Student: The target is a DUF4440 domain-containing protein from Planctomycetota: MTVKLKLLGIMLLLLQSWDLAAQLPTAEQQIQEASKVYEQALTQKNEPLLKSILADNFILTTASGKVLTKKDMMLNLNKEGTKYDKFESSEVKIRILNEAAIETGKVHTVGIRDVKKIAETTRYTDFWVKIQGKWLLLAEHSSFITNP

The starting minibinder has 73 residues: MKITVEKNGNLLKIVIEDEENGLEYISNADDIGSPEELLEDKFFREVIKDIAEDMGVDFEEILEEIREKLEEL

Folding the sequences together gives this model.
């Protein structure tokens, strides 16, 4: 086999390699999907799904200043008179560093909290970590405050 | 129907309720701008229209009462 034919074979393998890589989701796309899964778990009250997307040491700081653990989130998911109907995000930015990522955005939330209909507009920061090949939500901070 | 509007620090809270229905709208006052900007906001109008339908009350009547209360702040 001539050197030219061997080089052509190597080139074809390289082209096939980067075509396959272009079909795989980017880290940003994986986090976008994980974020949708988190919202879906909340709106559908899907306990297994929520448990699967939250890191074991997850914490949430709510816009009202409460701090909730993963255990609290699981308890609240099934709380009577509380549900999320809709999340509408905008101004979403994802910043990735290795196996850590920060998602920021603005979200309109509609739901029921303690038997009262709630409509809220907040800004959030979500901290994502990749553990054993899966992006998990480690922390979320929500705020009504735009100018201290 | 009872409508309350209050501002606690930077938080704007609007409560619309009757014996069977209720809405609590919460946002940062700095994100809303003027009362007129809030009343023209797409998300806010959708939320108010939804609670108006639930209560069987005129949408524009609720908006006008909210405007009056915002101007009293």
């Amino acid at each position: 086999m001539t050197v030219k034919l061997k080089l052509l074979g190597i080139m074809l393998l390289l082209l096939q390699s980067w075509d396959l890589a272009a079909q795989l989701p980017t880290a940003e796309q994986q986090i976008q999907e994980a974020s949708k899964v988190y919202e879906q778990a909340l709106t559908q009250k899907n306990e297994p799904l929520l448990k699967s997307i939250l890191a074991d040491n997850f914490i949430l700081t709510t816009a009202s200043g409460k701090v909730l653990t993963k255990k609290d989130m699981m308890l609240n998911l099934n709380k009577e008179g509380t549900k999320y109907d809709k999340f509408e995000s905008s101004e979403v930015k994802i910043r990735i560093l290795n196996e850590a990522a920060i998602e920021t955005g603005k979200v309109h939330t509609v739901g029921i909290r303690d038997v009262k209909k709630i409509a809220e507009t907040t800004r959030y920061t979500d901290f994502w970590v990749k553990i054993q090949g899966k992006w998990l939500l480690l922390a979320e901070h929500s705020s009504f405050i735009t100018n201290p | 129907m009872k409508i309350t509007v209050e501002k606690n620090g930077n938080l704007l809270k609007i409560v619309i309720e009757d014996e069977e229905n209720g809405l609590e709208y919460i946002s940062n006052a700095d994100d809303i701008g003027s009362p007129e900007e809030l009343l023209e906001d797409k998300f806010f109008r959708e939320v108010i229209k939804d609670i108006a339908e639930d209560m069987g009350v005129d949408f524009e009547e609720i908006l006008e009462e909210i405007r009056e209360k915002l101007e009293e702040l």

Where is the site?

Tutor: It spans target strand residues K86, E88, K106, H108 to V110 and K116 to T121, plus loop residues V115 and F144 to N147. Any residue we mention numbered 73 or below is the binder's; higher numbers are the target's. All structures and outcomes here are computed predictions, with no assay behind them. The starting design, our first reference, has no reliable placement on the target.

Student: Will N28->S with F43->W let the binder engage the target more strongly?

Tutor: Yes, more strongly, by prediction. A defined pose appears, with S28 in the third strand resting on target I145 and hydrogen bonding to its backbone. W43, in the second helix, lays its broad ring over target H108, V110 and A119. Either mutation could be responsible, and both enter the reference.

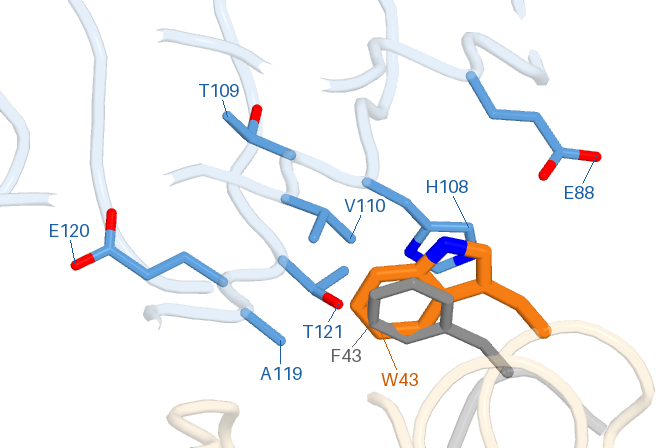
F43->W near target H108, V110 and A119, with the old side chain gray, the new one orange and target residues blue. Dashes in these pictures mark polar contacts in a single prediction; some don't hold up in repeat predictions, and the text doesn't count them.

Student: Can I order L12->I with D31->L without worrying about losing binding?

Tutor: No, binding likely drops sharply, and the pose becomes uncertain. L12 has no lasting target contact, but loop residue D31 forms a salt bridge with target K106 and touches I145. Leucine cannot pair with that charge, which may explain the loss.

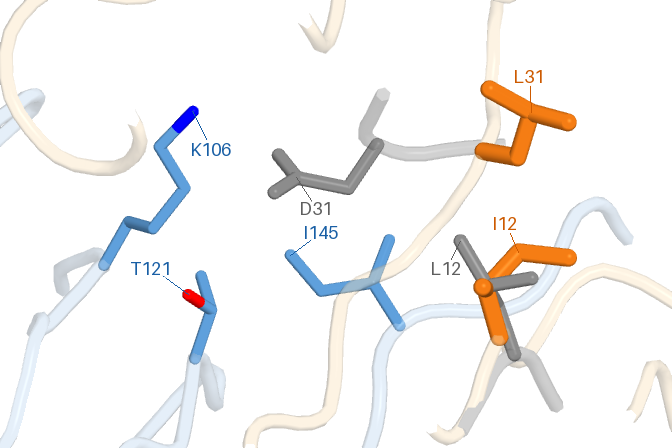
D31->L and L12->I laid onto the earlier pose, with target K106, T121 and I145.

Student: What is the expected outcome of I26->E with D54->E?

Tutor: Probably much diminished binding, with no settled pose. In the reference, I26 pairs its backbone with target A119 and T121 and lies against E120 and F144, so glutamate there may be repelled by E120. Lengthening D54 could also disturb its salt bridge to target K117.

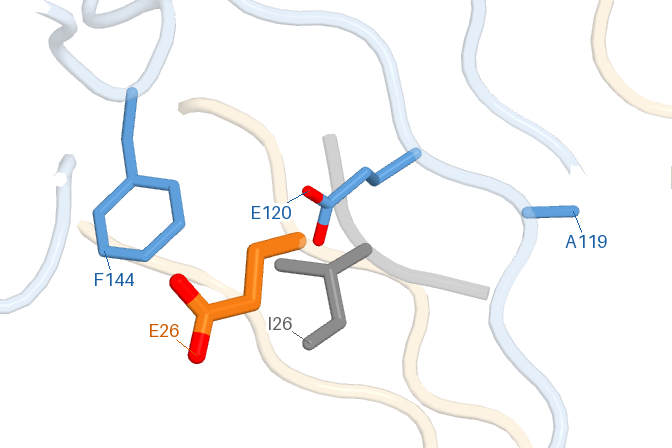
I26->E beside target A119, E120 and F144.

Student: Does T4->S with S28->N do anything to binding at all?

Tutor: Yes, it weakens predicted binding and leaves the placement unclear. T4, in the first strand, has no steady partner on the target, so suspicion falls on position 28. Small serine may fit against target I145 better than asparagine.

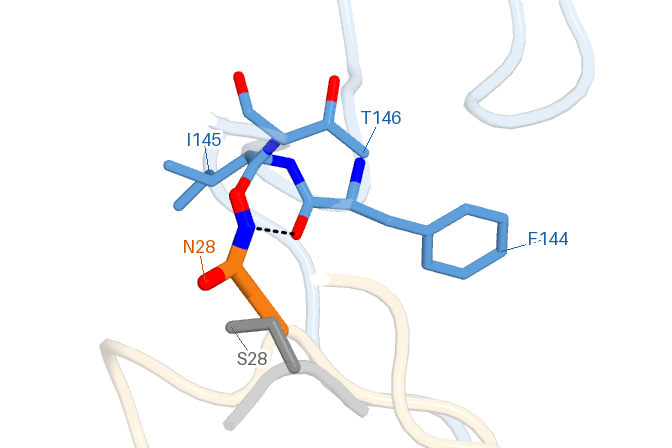
S28->N beside target F144, I145 and T146.

Student: Does L23->G with D30->A reduce binding?

Tutor: Yes, a large reduction is predicted, without a dependable pose. Glycine removes the strand side chain that leans on target K117. In the loop, D30 touches target T146 and hydrogen bonds to N147, and alanine has no polar side chain to offer. Both losses could matter.

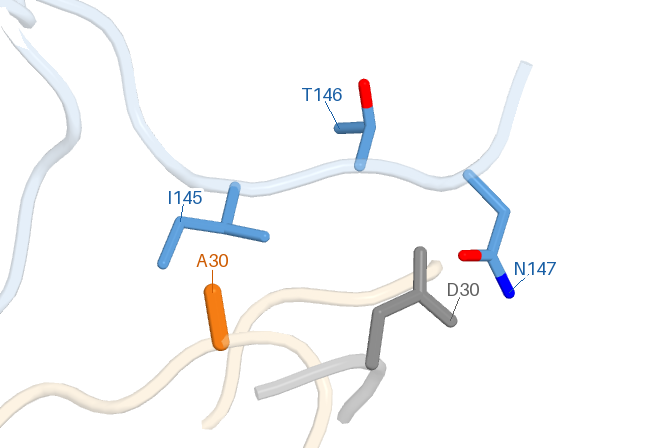
D30->A laid onto the earlier pose, with target I145, T146 and N147.

Student: Does G22->P with I26->K impair binding?

Tutor: No, it improves modelled binding, and both mutations join the reference. K26 keeps the backbone pairing and packing of isoleucine and adds a salt bridge to target E120, despite the positive R113 nearby. P22 only grazes target K116 and K117, though it may stiffen its loop. Elsewhere, binder N10, L11 and L23 gain packing, while S28 and D30 lose hydrogen bonds to the target backbone.

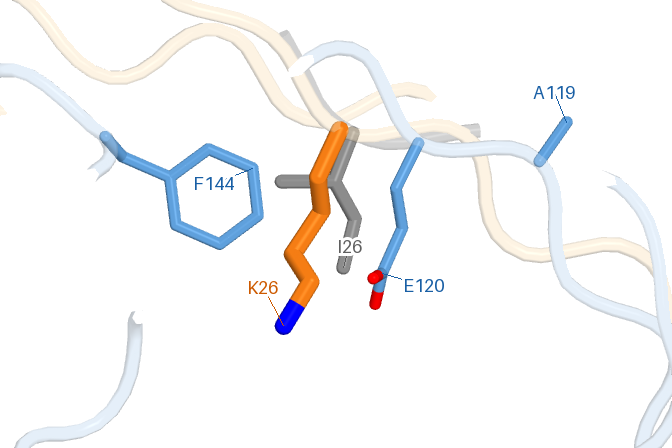
I26->K beside target A119, E120 and F144.

Student: Will S27->R with W43->F make the binder engage more strongly?

Tutor: No, far less strongly in the prediction, and no clear pose remains. S27 only brushes target T121 and F144, whereas W43 covers H108, V110 and A119. A bulkier strand residue arrives with a smaller helix ring, and this design cannot separate their effects.

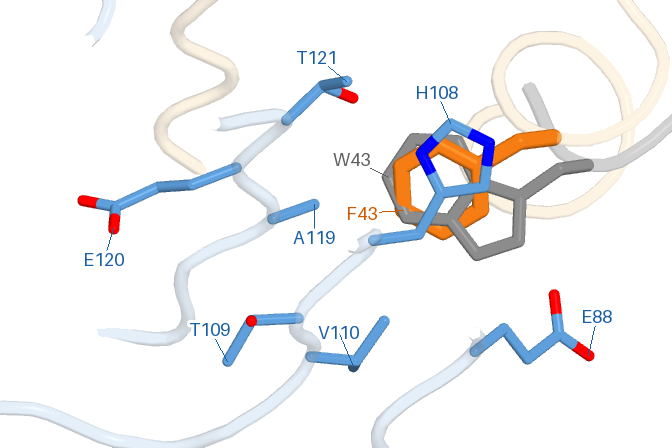
W43->F beside target H108, V110 and A119.

Student: Can I order L23->M with W43->F without risking binding?

Tutor: No, binding likely drops, although a pose survives. M23 still touches target K117 but loses I118, and F43 keeps H108 and V110 but loses A119. The thinner packing may outweigh a new salt bridge from binder E24 to target K116.

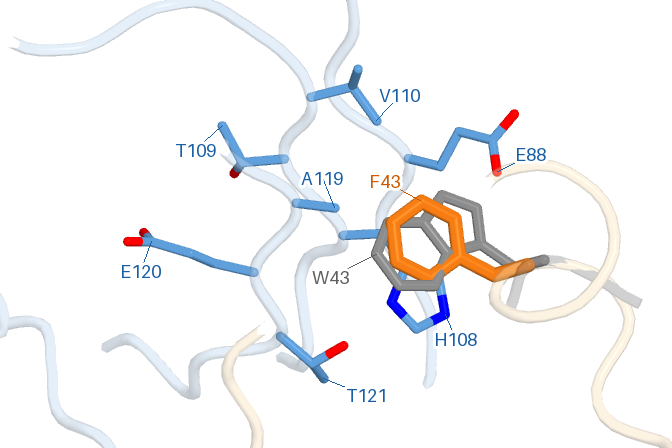
W43->F with target H108, V110 and A119 around it.

Student: What should I expect from L23->M with S27->R?

Tutor: Probably greatly diminished binding, with the placement unresolved. Flexible methionine may sit less well than branched leucine against target K117 and I118. However, arginine also replaces a lightly engaged serine near T121, so the cause stays open.

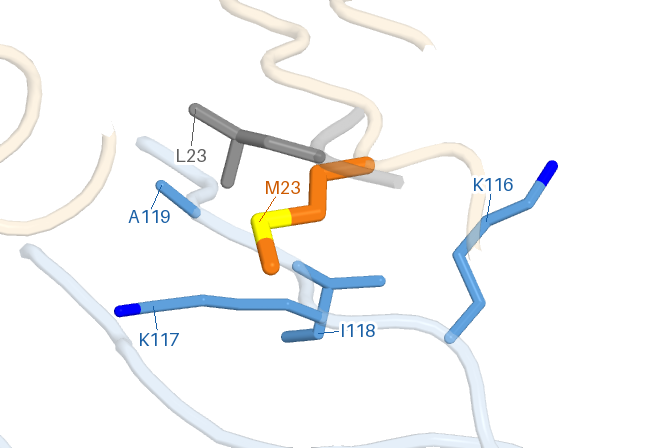
L23->M laid onto the earlier pose, with target K116 to A119.

Student: Does S27->R with P35->V affect binding at all?

Tutor: Yes, it is predicted to weaken it. R27 now rests on target T121 but brings its positive charge near K106, and binder L11 and L23 lose some packing. Position 35 has no steady target contact either way, though replacing proline could alter the first helix.

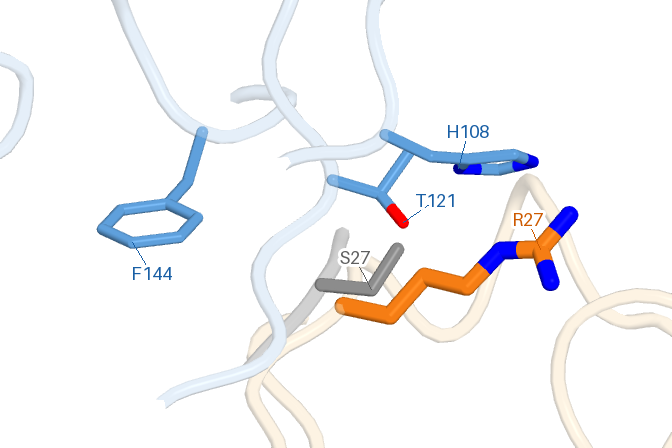
S27->R beside target H108, T121 and F144.

Student: Does L11->R with D50->P reduce binding?

Tutor: Yes, computed binding falls steeply, and the pose is no longer trustworthy. L11, in the second strand, lies against target F144 and T146, where a charge may be unwelcome. D50 hardly reaches target K117, but proline lacks a backbone NH and could disrupt the second helix.

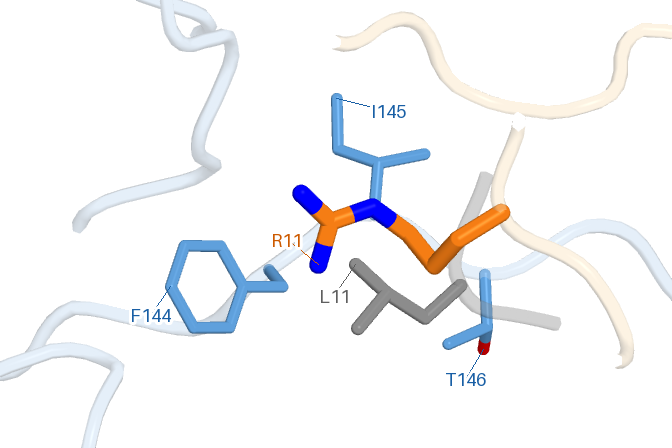
L11->R beside target F144, I145 and T146.

Student: Does S27->R with I51->L impair binding?

Tutor: No, predicted binding improves, and this becomes the reference. R27 again meets target T121 near K106, while position 51 gives up a faint contact with K117. Binder S28 regains its hydrogen bond to I145 and the D30 backbone bonds to N147, though N10, L11 and L23 lose some packing. R27 makes the same contacts in a losing design, so they alone don't explain the gain.

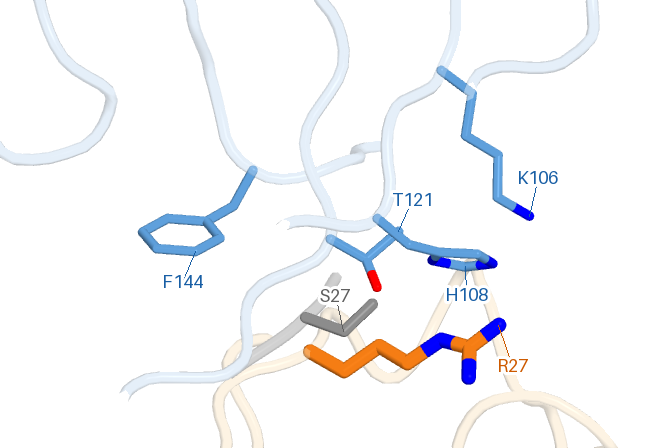
S27->R beside target K106, H108, T121 and F144.

Student: On this reference, will L23->M with W43->F give stronger engagement?

Tutor: No, it is predicted to be far weaker, this time without a defined pose. The mutations alter L23 against target K117 and W43 against H108, V110, A119 and E120. The pair fares badly on both backgrounds, but neither mutation is isolated.

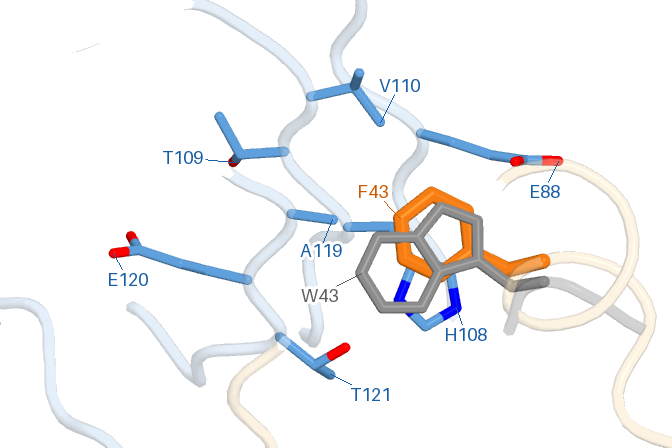
W43->F beside target H108, V110, A119 and E120.

Student: Can I order L23->S with Y25->H and count on keeping binding?

Tutor: No, binding likely drops a long way, and the placement becomes doubtful. L23 and Y25 cover target K117 and A119 from the same face of the third strand. Smaller, more polar side chains probably bury that surface less well.

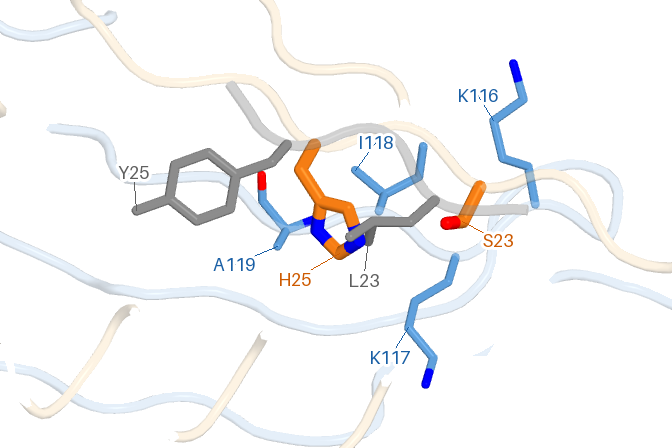
L23->S and Y25->H laid onto the earlier pose, with target K116 to A119.

Student: What is the expected outcome of E24->R with K26->G?

Tutor: Probably severely diminished binding, with no reliable pose. E24 pairs its backbone with target K117 and A119, and arginine would add positive charge beside that lysine-bearing stretch. Glycine at 26 removes the salt bridge to E120 and the packing against F144, and may loosen the strand.

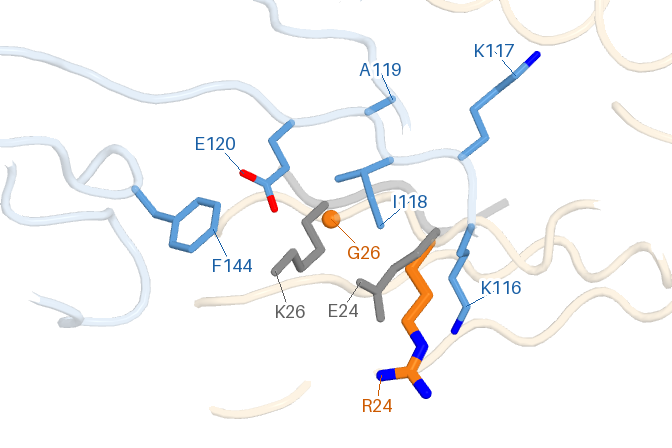
E24->R and K26->G laid onto the earlier pose, with target K116 to E120 and F144.

Student: Does Y25->H with K26->E do anything to binding?

Tutor: Yes, it greatly weakens modelled binding and unsettles the pose. Glutamate would turn attraction to target E120 into repulsion, consistent with the earlier E26 design. Histidine may also cover target A119 less well than tyrosine.

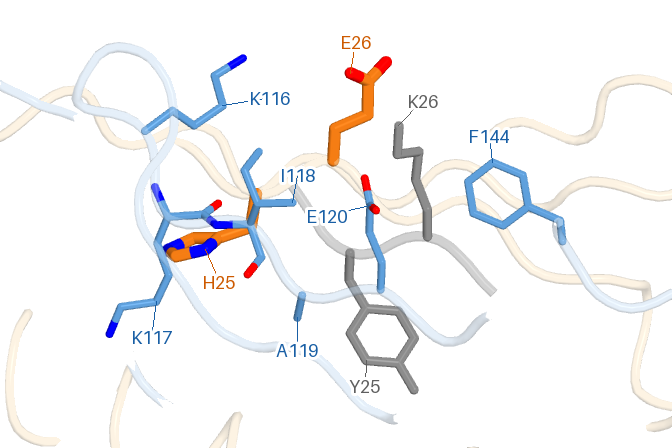
K26->E and Y25->H laid onto the earlier pose, with target A119, E120 and F144.

Student: Does Y25->W with K26->L reduce binding?

Tutor: Yes, heavily by prediction, leaving no convincing placement. Leucine cannot form the salt bridge to target E120. Yet earlier references hold a pose with isoleucine there, so crowding by tryptophan near target A119 may contribute.

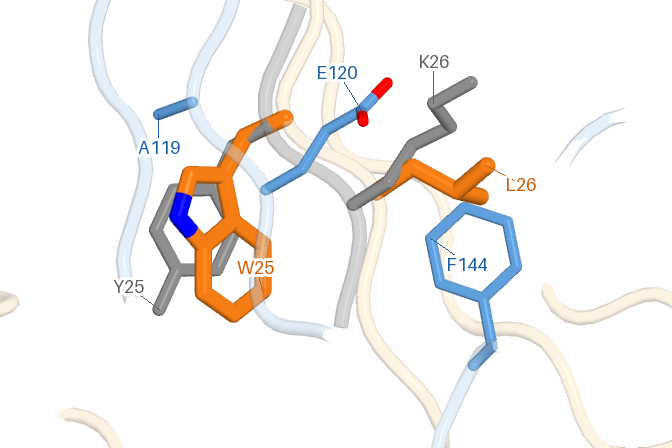
K26->L and Y25->W laid onto the earlier pose, with target A119, E120 and F144.

Student: Does P22->E with D31->N impair binding?

Tutor: Yes, binding is expected to be badly impaired, with an uncertain pose. In this reference P22 sits against target K116 and shares a backbone hydrogen bond with K117, a geometry glutamate may relax. Asparagine keeps the size of D31 but loses the charge that pairs with target K106.

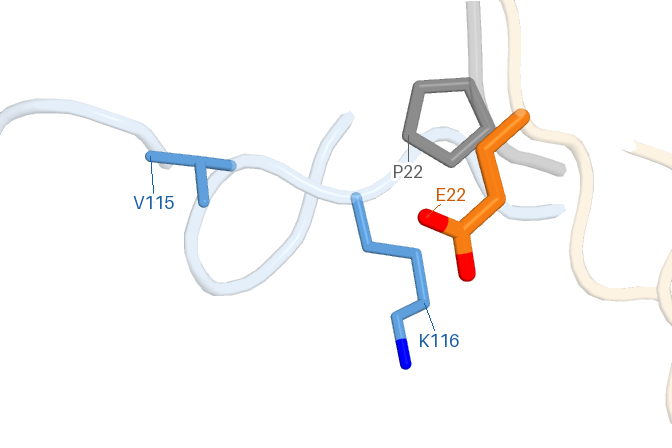
P22->E beside target V115 and K116.

Student: Will V5->A with W43->F let the binder engage more strongly?

Tutor: Yes, more strongly in the prediction, and both mutations are kept. F43 covers target H108, V110 and A119, giving up E120, and binder E46 gains a salt bridge to target K86. Position 5 has no steady target contact, so any effect is presumably indirect, perhaps through the binder's core. Tryptophan is evidently dispensable here, and the earlier losses with F43 may reflect the accompanying mutations.

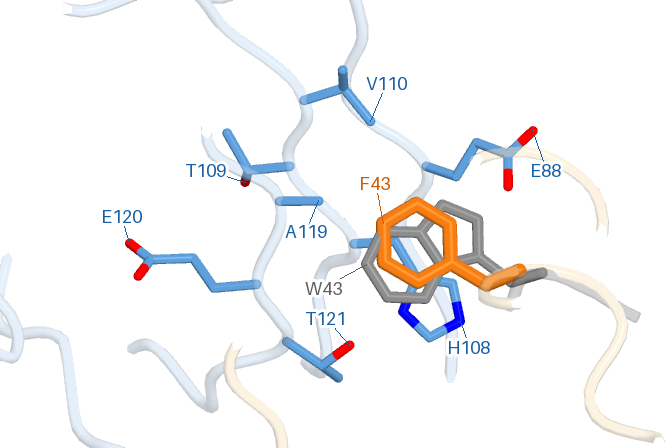
W43->F beside target E88, H108, V110 and A119.

Student: Which design is best overall?

Tutor: That last one, which has a confidently modelled interface and far better predicted binding than the start. It carries V5->A, G22->P, I26->K, S27->R, N28->S and I51->L, with position 43 back to phenylalanine.

Its sequence is: MKITAEKNGNLLKIVIEDEENPLEYKRSADDIGSPEELLEDKFFREVIKDLAEDMGVDFEEILEEIREKLEEL

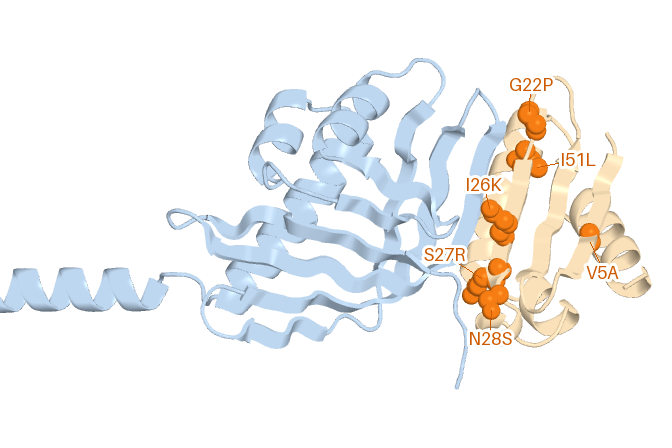
The final complex, with the target pale blue, the binder pale orange and side chains that differ from the start as orange spheres.

Student: So what does this target want from a binder?

Tutor: The predictions favor a strand that pairs with the backbone of target K117 and A119, here through P22, E24 and K26. Along it, they favor leucine at 23 against K117, tyrosine at 25 over A119 and a positive lysine at 26 beside E120. Further on, they favor small, polar S28 against I145, D30 hydrogen bonding to N147 and negative D31 facing K106.

The second helix supplies an aromatic ring at 43 over target H108, V110 and A119, with acidic E46 and D54 meeting K86 and K117. Hydrophobic L11 rests on target F144.

The predictions disfavor designs with glutamate or glycine at 26, replacements for L23 or Y25, uncharged residues at 30 or 31, or proline within the second helix. Because the mutations come in pairs, each preference is an inference, and choices such as R27 or the ring size at 43 need judging alongside the rest of the binder.